Student: The target is a polyhydroxyalkanoic acid system protein from the Parcubacteria group: MGLFGSDIQKTIPHGLSPNEVIRRLKADLEQRLQQAYPDGDIRNLRQIWSGTDGSFTCSAGGREISGKMSVTTSTLSFEVDLPMLAGFAVDTDELADSVSAQISALLQ

The starting binder is this nanobody: QVQLQESGGGLVQAGGSLRLSCAASGSITSNSNMGWYRQAPGKEREFVATIDWDGDTLYADSVKGRFTISRDNAKNTVYLQMNSLKPEDTAVYYCAVFIKPPDRRERAKRYWGQGTQVTVSS

Here is the predicted structure of the unmutated complex.
Amino acid sequence: MGLFGSDIQKTIPHGLSPNEVIRRLKADLEQRLQQAYPDGDIRNLRQIWSGTDGSFTCSAGGREISGKMSVTTSTLSFEVDLPMLAGFAVDTDELADSVSAQISALLQ
Amino acid sequence: QVQLQESGGGLVQAGGSLRLSCAASGSITSNSNMGWYRQAPGKEREFVATIDWDGDTLYADSVKGRFTISRDNAKNTVYLQMNSLKPEDTAVYYCAVFIKPPDRRERAKRYWGQGTQVTVSS
């Protein structure tokens, strides 16, 4: 239910408009996550946006992943919730760095 | 805060068995996983096995079928039964607990034990 702390929390700078950030996330976020974690078998990414606040869900290895996103005039912040077993088994700092690198590349 | 105490390591011949135990002190809740990592000399620490409060498990491929993880929630203790041990299982085994706090603003927390040596001779 999202009341507990997330496994990944990151803030990434950007030099775009918030609407352009969201457009790029709608178009390419799934591919970027697949590139950040190719062994995760990420599929079925869905996003819901209310203004500049968004959420997403996807499947990774048959397990549901979810998160939240928030875009300001200069940053994108995101949080990712992993299933508890996956959170133990995965180096979440390493994963967060890989995801951040892919999203930063997307926002250039 | 959570403190972890491992026991059960030692020297064993290939093909043998060992049982590791790790008792946790402090607050352990139903939003916790307990488990094991290991680190061989000159290698990065690697995941071995984990178990959630409800008994669901996940194993590294290298240990599936040979290792069995279990937990006793009343004692806040996790166990690793290691069978059919191989020299490549030689490592320091670290107990770990992974807890998601009840505050969304805080990240999940990981607590580590001091480690226990397992040595498997050929």
């Amino acid at each position: 239910m999202g009341l507990f702390g997330s496994d990944i929390q990151k803030t990434i700078p950007h030099g775009l408009s918030p609407n352009e950030v969201i457009r790029r996330l709608k178009a390419d976020l799934e591919q970027r996550l697949q590139q950040a974690y190719p062994d995760g078998d990420i599929r079925n990414l869905r996003q819901i946006w209310s203004g500049t606040d968004g959420s997403f869900t996807c499947s990774a290895g048959g397990r549901e992943i979810s998160g939240k996103m928030s875009v300001t005039t200069s940053t994108l912040s995101f949080e990712v919730d992993l299933p508890m077993l996956a959170g133990f088994a995965v180096d979440t700092d390493e994963l967060a760095d890989s995801v951040s690198a892919q999203i930063s590349a997307l926002l250039q | 805060q959570v403190q972890l105490q491992e026991s059960g390591g030692g020297l064993v011949q290939a093909g043998g068995s060992l049982r590791l135990s790790c008792a946790a002190s402090g607050s352990i809740t139903s939003n916790s996983n307990m488990g094991w990592y290991r680190q061989a000399p000159g290698k990065e620490r690697e995941f071995v096995a984990t178990i959630d409060w409800d008994g669901d498990t996940l194993y590294a491929d290298s240990v599936k079928g040979r290792f069995t993880i279990s937990r006793d929630n009343a004692k806040n203790t996790v166990y690793l039964q290691m069978n059919s041990l191989k020299p490549e299982d030689t490592a320091v085994y670290y107990c770990a607990v992974f807890i998601k706090p009840p505050d969304r603003r805080e990240r999940a927390k990981r607590y580590w034990g001091q480690g226990t040596q397992v040595t498997v001779s050929s």

What does the site look like?

Tutor: It includes a loop from target G2 to S6, with hydrophobic L3 and F4, and a largely hydrophobic helical stretch around M84, L85 and F88. Its charged residues include D7, K68, E79 and D93. Numbering runs sequentially along each chain, without an antibody scheme. All structures and binding outcomes here are computed predictions, not measurements.

The starting nanobody has no reliably predicted position on the target. Each candidate is built on the best design so far, the template, and its changes carry forward only if it improves on that design.

Student: What's the effect of F98R+E106R on binding?

Tutor: Strongly positive, by prediction, and this becomes the template. The nanobody now settles into a defined pose. Its R98, in CDR3, forms a salt bridge with target D7, hydrogen bonds to the G87 backbone and rests against G87 and F88. Binder R106 only grazes target G5, S6 and Q9. The contacts point toward R98, but the two changes arrive together, so neither can take the credit alone.

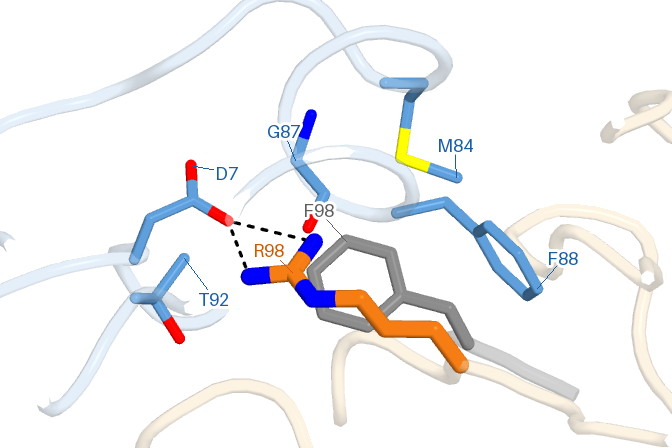
F98R beside target D7, G87 and F88, with the old side chain gray, the new one orange and target residues blue. Here and below, any dashes link polar atoms that lie close in one sampled model; the discussion ignores those that don't recur across predictions.

Student: Does I51E+D56S make the nanobody bind better?

Tutor: No, predicted binding stays about the same, and the template stands. Both CDR2 positions only skim target L85, before and after, which may explain the tolerance.

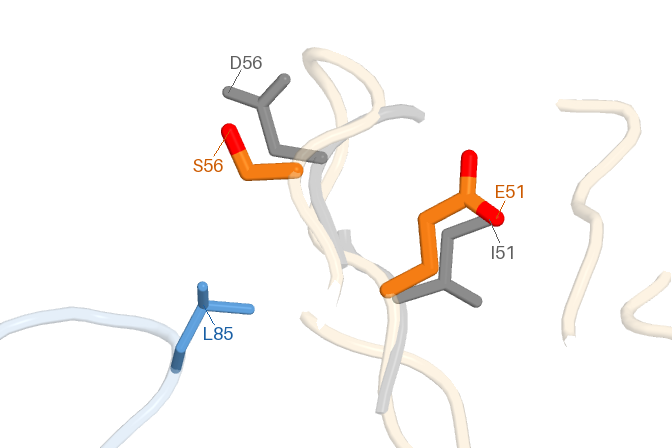
I51E and D56S with target L85.

Student: Is the D56Y+R105L candidate a weaker or stronger partner?

Tutor: Weaker, the prediction suggests. Binder position 56 still hardly reaches target L85, and 105 in CDR3 remains at the fringe of target Q9. The contacts don't explain the decline.

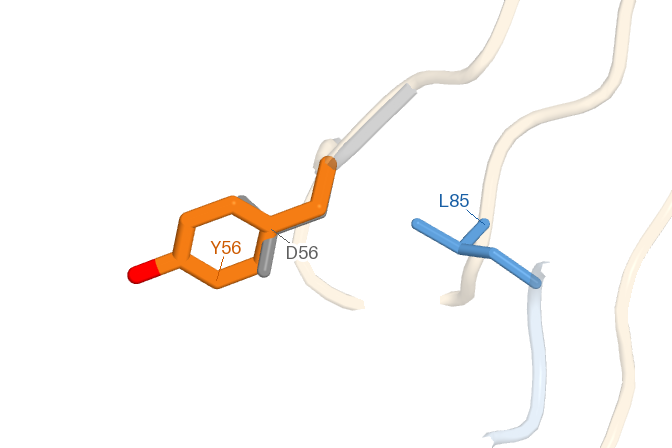
D56Y with target L85.

Student: Is binding impaired by G35K?

Tutor: Yes, severely, in the prediction. Binder G35 in CDR1 lies just within reach of target F88, and with lysine there no reliable pose emerges. Glycine has no side chain, so it may leave room that the target's ring or the nanobody's own fold needs.

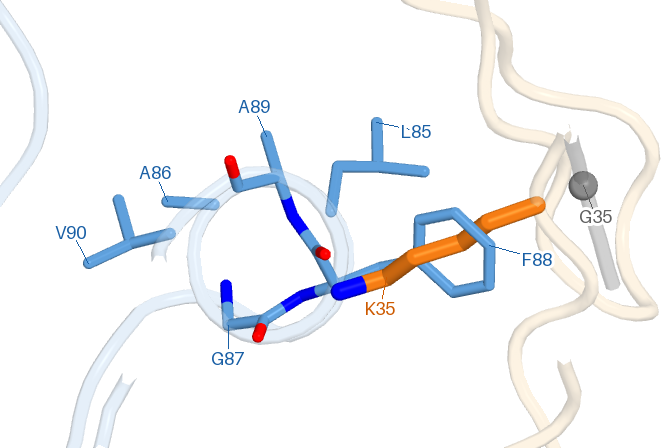
G35K laid onto the earlier pose, near target L85, F88 and A89.

Student: Does R110P favour binding or disfavour it?

Tutor: It heavily disfavours predicted binding. R110 in the binder's CDR3 hydrogen bonds to the backbone of target G87, F88 and V90 and lies against F88. With proline, the pose becomes uncertain. Proline cannot donate those bonds and also restricts the backbone, and either could matter.

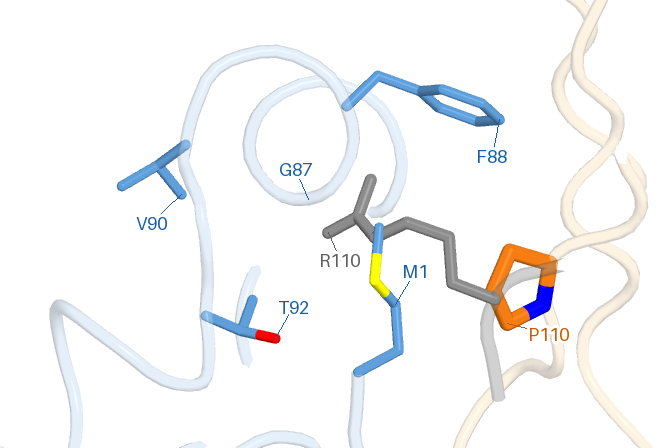
R110P with target G87, F88 and V90.

Student: What effect does R106K+A108W have?

Tutor: A very negative one is predicted, with no dependable pose. Binder R106 is peripheral, whereas A108 makes a backbone-to-backbone hydrogen bond with target S6. Tryptophan may be too bulky where the chains run so close, though its effect isn't isolated.

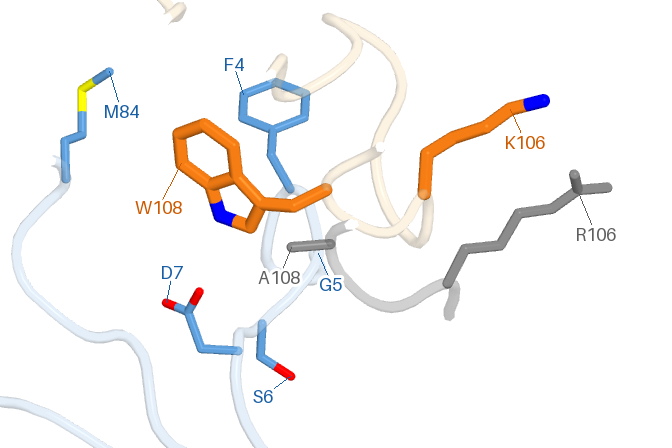
R106K and A108W near target F4, G5, S6 and D7.

Student: Does N33H+R106G improve binding?

Tutor: No, it is expected to bind far worse. Binder N33 in CDR1 hydrogen bonds to the target M84 backbone and sits against M84 and F88, while binder R106 makes little contact. The candidate can't be placed confidently. Histidine might crowd the patch, or glycine might loosen CDR3.

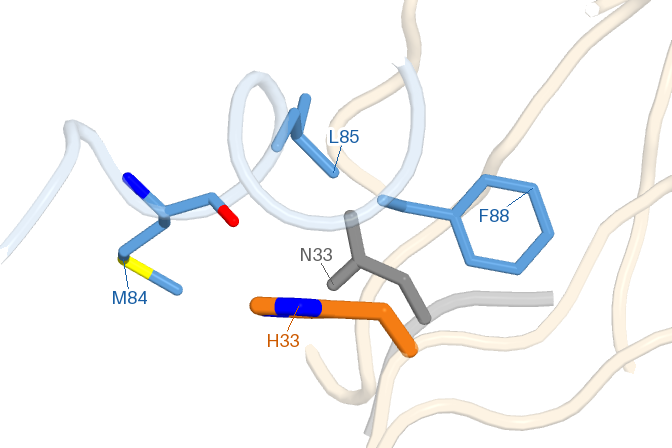
N33H with target M84, L85 and F88.

Student: Does N33A+P102L make a weaker or stronger partner?

Tutor: Stronger, as modelled, and both changes join the template. Binder A33 gives up the hydrogen bond but stays against target M84 and F88. In CDR3, P102 touches target F4, and its replacement leucine reaches both L3 and F4. Each plausibly suits its nonpolar surroundings, but their contributions can't be separated.

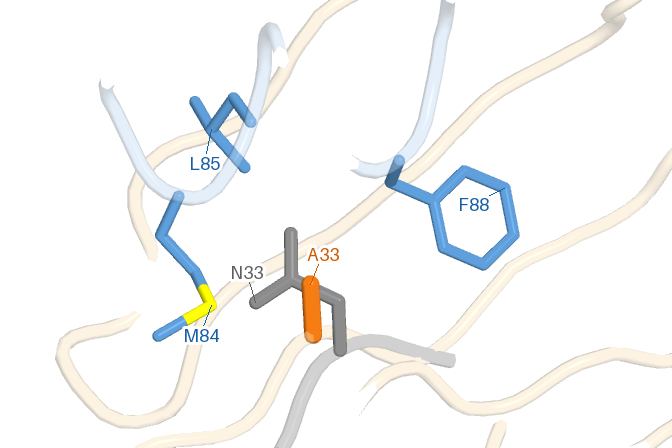
N33A with target M84, L85 and F88.

Student: Is binding impaired by L102F?

Tutor: No, it's predicted to be preserved. Phenylalanine meets the same target residues as leucine, L3 and F4, so the larger hydrophobic group seems to add nothing. The template keeps leucine.

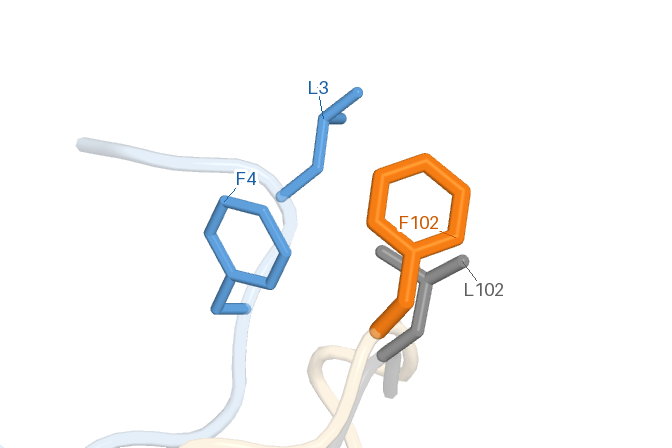
L102F with target L3 and F4.

Student: Does I51L+R98D favour binding or disfavour it?

Tutor: It greatly disfavours it in the prediction, leaving no trustworthy pose. Binder I51 scarcely meets target L85, but R98 supplies a salt bridge to target D7 and a hydrogen bond to G87. Aspartate would set one negative charge near another, which makes it the likelier culprit.

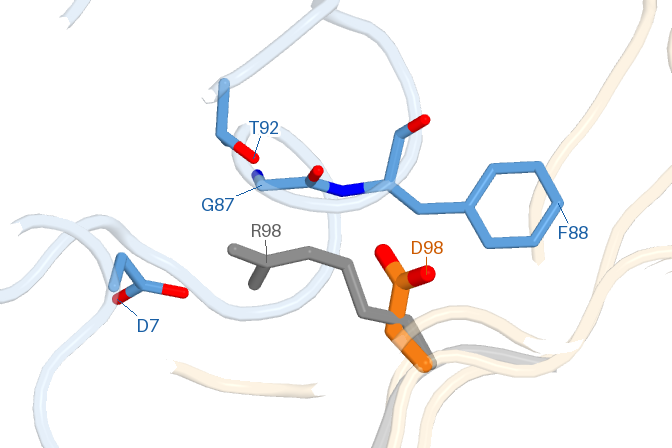
R98D laid onto the earlier pose, near target D7, G87 and F88.

Student: What's the effect of S32W+R104W?

Tutor: Negative, as computed. Position 32 in CDR1 only brushes target M84 either way. R104 in CDR3 forms salt bridges with target E79 and D81, hydrogen bonds to the G2 and F4 backbone and leans on L3, despite the target's positive K68 nearby. W104 has just a backbone hydrogen bond with L3. Binder R98 gains contact with target M84, apparently too little to compensate.

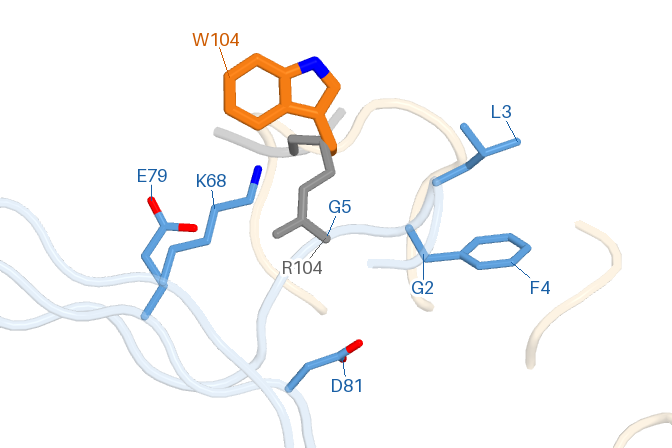
R104W with target G2, L3, F4, K68, E79 and D81.

Student: Does G35H+D103G make it bind better?

Tutor: No, predicted binding is far worse, and no clear pose remains. Histidine adds bulk at binder position 35, near target F88. Binder D103 pairs its backbone with target L3 and G5; glycine could do that too, but may make CDR3 too flexible. Either change could be responsible.

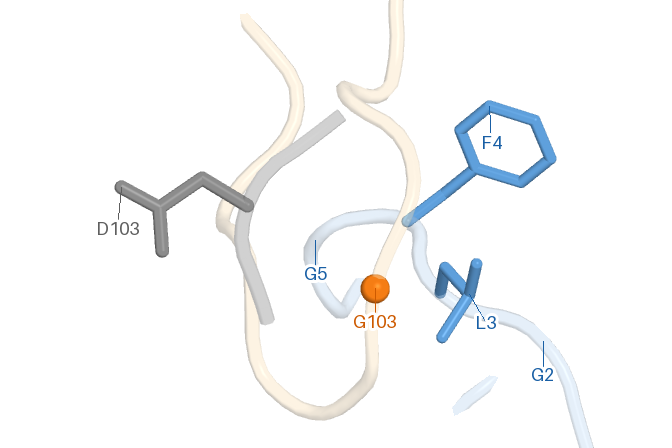
D103G laid onto the earlier pose, beside target G2, L3, F4 and G5.

Student: Is the R104F candidate a weaker or stronger partner?

Tutor: Weaker, according to the prediction. Arginine's salt bridges and hydrogen bonds give way to a backbone bond with target L3. Binder R98 also shifts its hydrogen bond from target G87 to M84. This single change suggests that a ring can't replace arginine's polar contacts here.

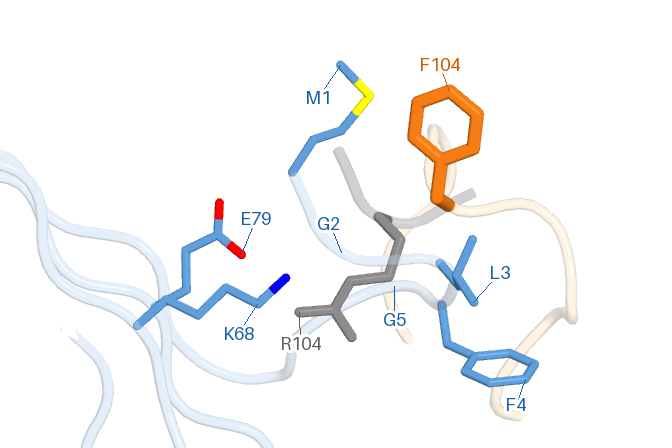
R104F with target L3, F4, K68 and E79.

Student: Does G35L impair binding?

Tutor: Yes, the predicted loss is large, with no settled pose. Leucine is uncharged and might seem a good neighbour for target F88, yet it fares like lysine. Lack of space is the simplest inference, and it fits the histidine candidate too.

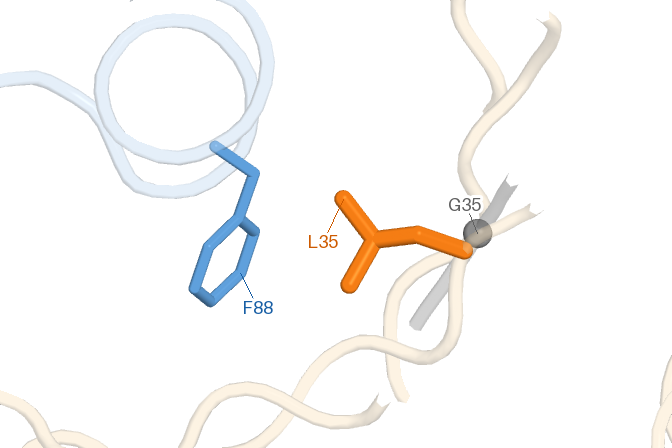
G35L with target F88.

Student: Is binding favoured or disfavoured by S32Y+L102D?

Tutor: Disfavoured, as modelled. Binder position 32 remains marginal to target M84, while D102 largely loses leucine's contact with target L3 and F4. A carboxylate probably suits that oily pair poorly, although a cost from the tyrosine can't be excluded.

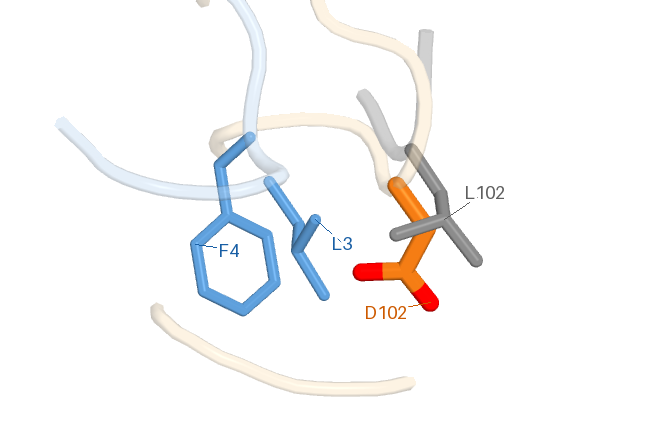
L102D with target L3 and F4.

Student: And the effect of R104P?

Tutor: Negative, by prediction. Proline only skirts the target's G2 to S6 loop and E79, without arginine's salt bridges or hydrogen bonds. Binder R98 and R107 gain bonds to the backbone of target M84 and D7 respectively, but these don't appear to cover the loss.

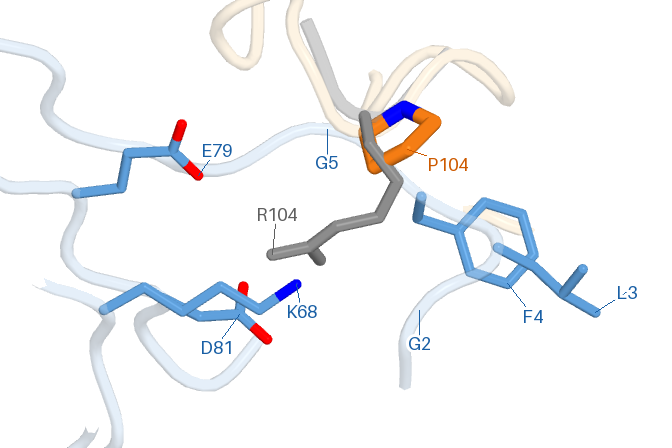
R104P with target G2, F4, E79 and D81.

Student: Does R98E make binding any better?

Tutor: No, it is computed to bind far worse. Binder E98 still touches target F88, but the hydrogen bond to G87 is gone and a like charge now faces D7. Binder R107 gains a hydrogen bond to target T92. Repulsion from D7 would explain both this result and the aspartate candidate.

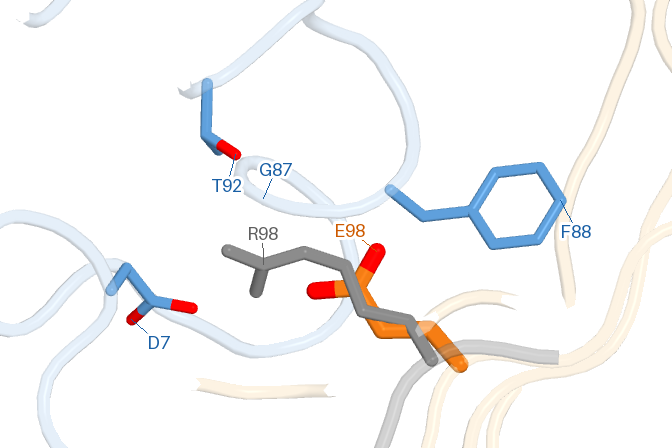
R98E with target D7, G87, F88 and T92.

Student: Is L58G+R107N a weaker or stronger partner?

Tutor: Weaker, the prediction indicates. In CDR2, glycine gives up most of leucine's contact with target L85. In CDR3, asparagine loses arginine's salt bridge to target D93 and barely reaches S6 and Q9. Either the hydrophobic or the electrostatic loss could account for it.

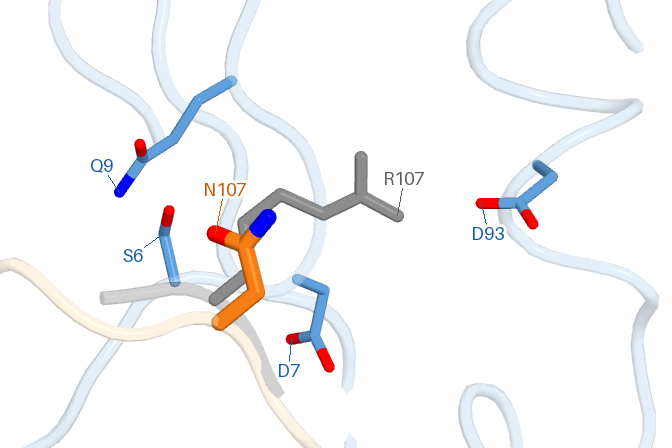
R107N with target S6, D7, Q9 and D93.

Student: Is binding impaired by R98Y?

Tutor: Not at all; it's predicted to be enhanced, and this becomes the template. Binder Y98 trades the salt bridge for a hydrogen bond to target D7. It no longer bonds to the G87 backbone, but nestles against M84 as well as G87 and F88. Binder R107 leaves target Q9 and bonds to the backbone of D7 and T92. Tyrosine seems to suit this mixed surface, offering a ring to the hydrophobic patch and a hydroxyl to the acid.

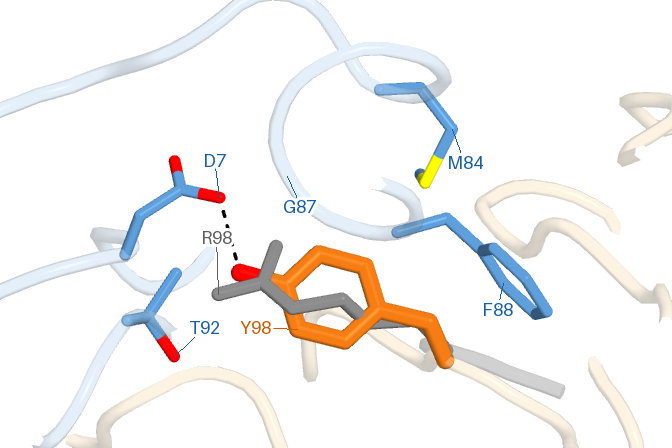
R98Y with target D7, M84, G87 and F88.

Student: Which design is best overall?

Tutor: The one carrying N33A+F98Y+P102L+E106R relative to the start: QVQLQESGGGLVQAGGSLRLSCAASGSITSNSAMGWYRQAPGKEREFVATIDWDGDTLYADSVKGRFTISRDNAKNTVYLQMNSLKPEDTAVYYCAVYIKPLDRRRRAKRYWGQGTQVTVSS

It is predicted to bind far better than the starting nanobody, with a confidently modelled interface.

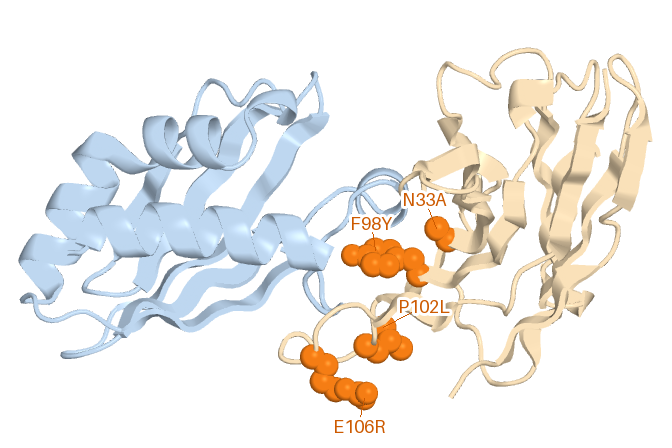
The final complex, with the target pale blue, the binder pale orange and side chains that differ from the start as orange spheres.

Student: So what does this target want from a binder?

Tutor: The predictions favour enclosing target M84, L85 and F88. Binder A33, Y37, F47, T50, Y98 and R110 gather around F88, while binder L58 helps cover target L85. At binder position 98, they favour a side chain that both lies against this patch and donates a hydrogen bond to target D7, with tyrosine ahead of arginine.

Along the target's G2 to S6 loop, they favour backbone pairing with CDR3 and a hydrophobic residue, leucine or phenylalanine, at binder position 102. Arginine is preferred at binder 110, for bonds to the target backbone, and probably at 107, opposite target D93. It also beats every replacement tried at binder 104, though in the final model it rests on target G2 and L3 without the earlier salt bridges.

The predictions argue against acids at binder position 98, bulk in place of G35 and proline at 110. Bulk at binder 33 or 108 and an acid at 102 also look unfavourable, but that evidence comes only from paired changes.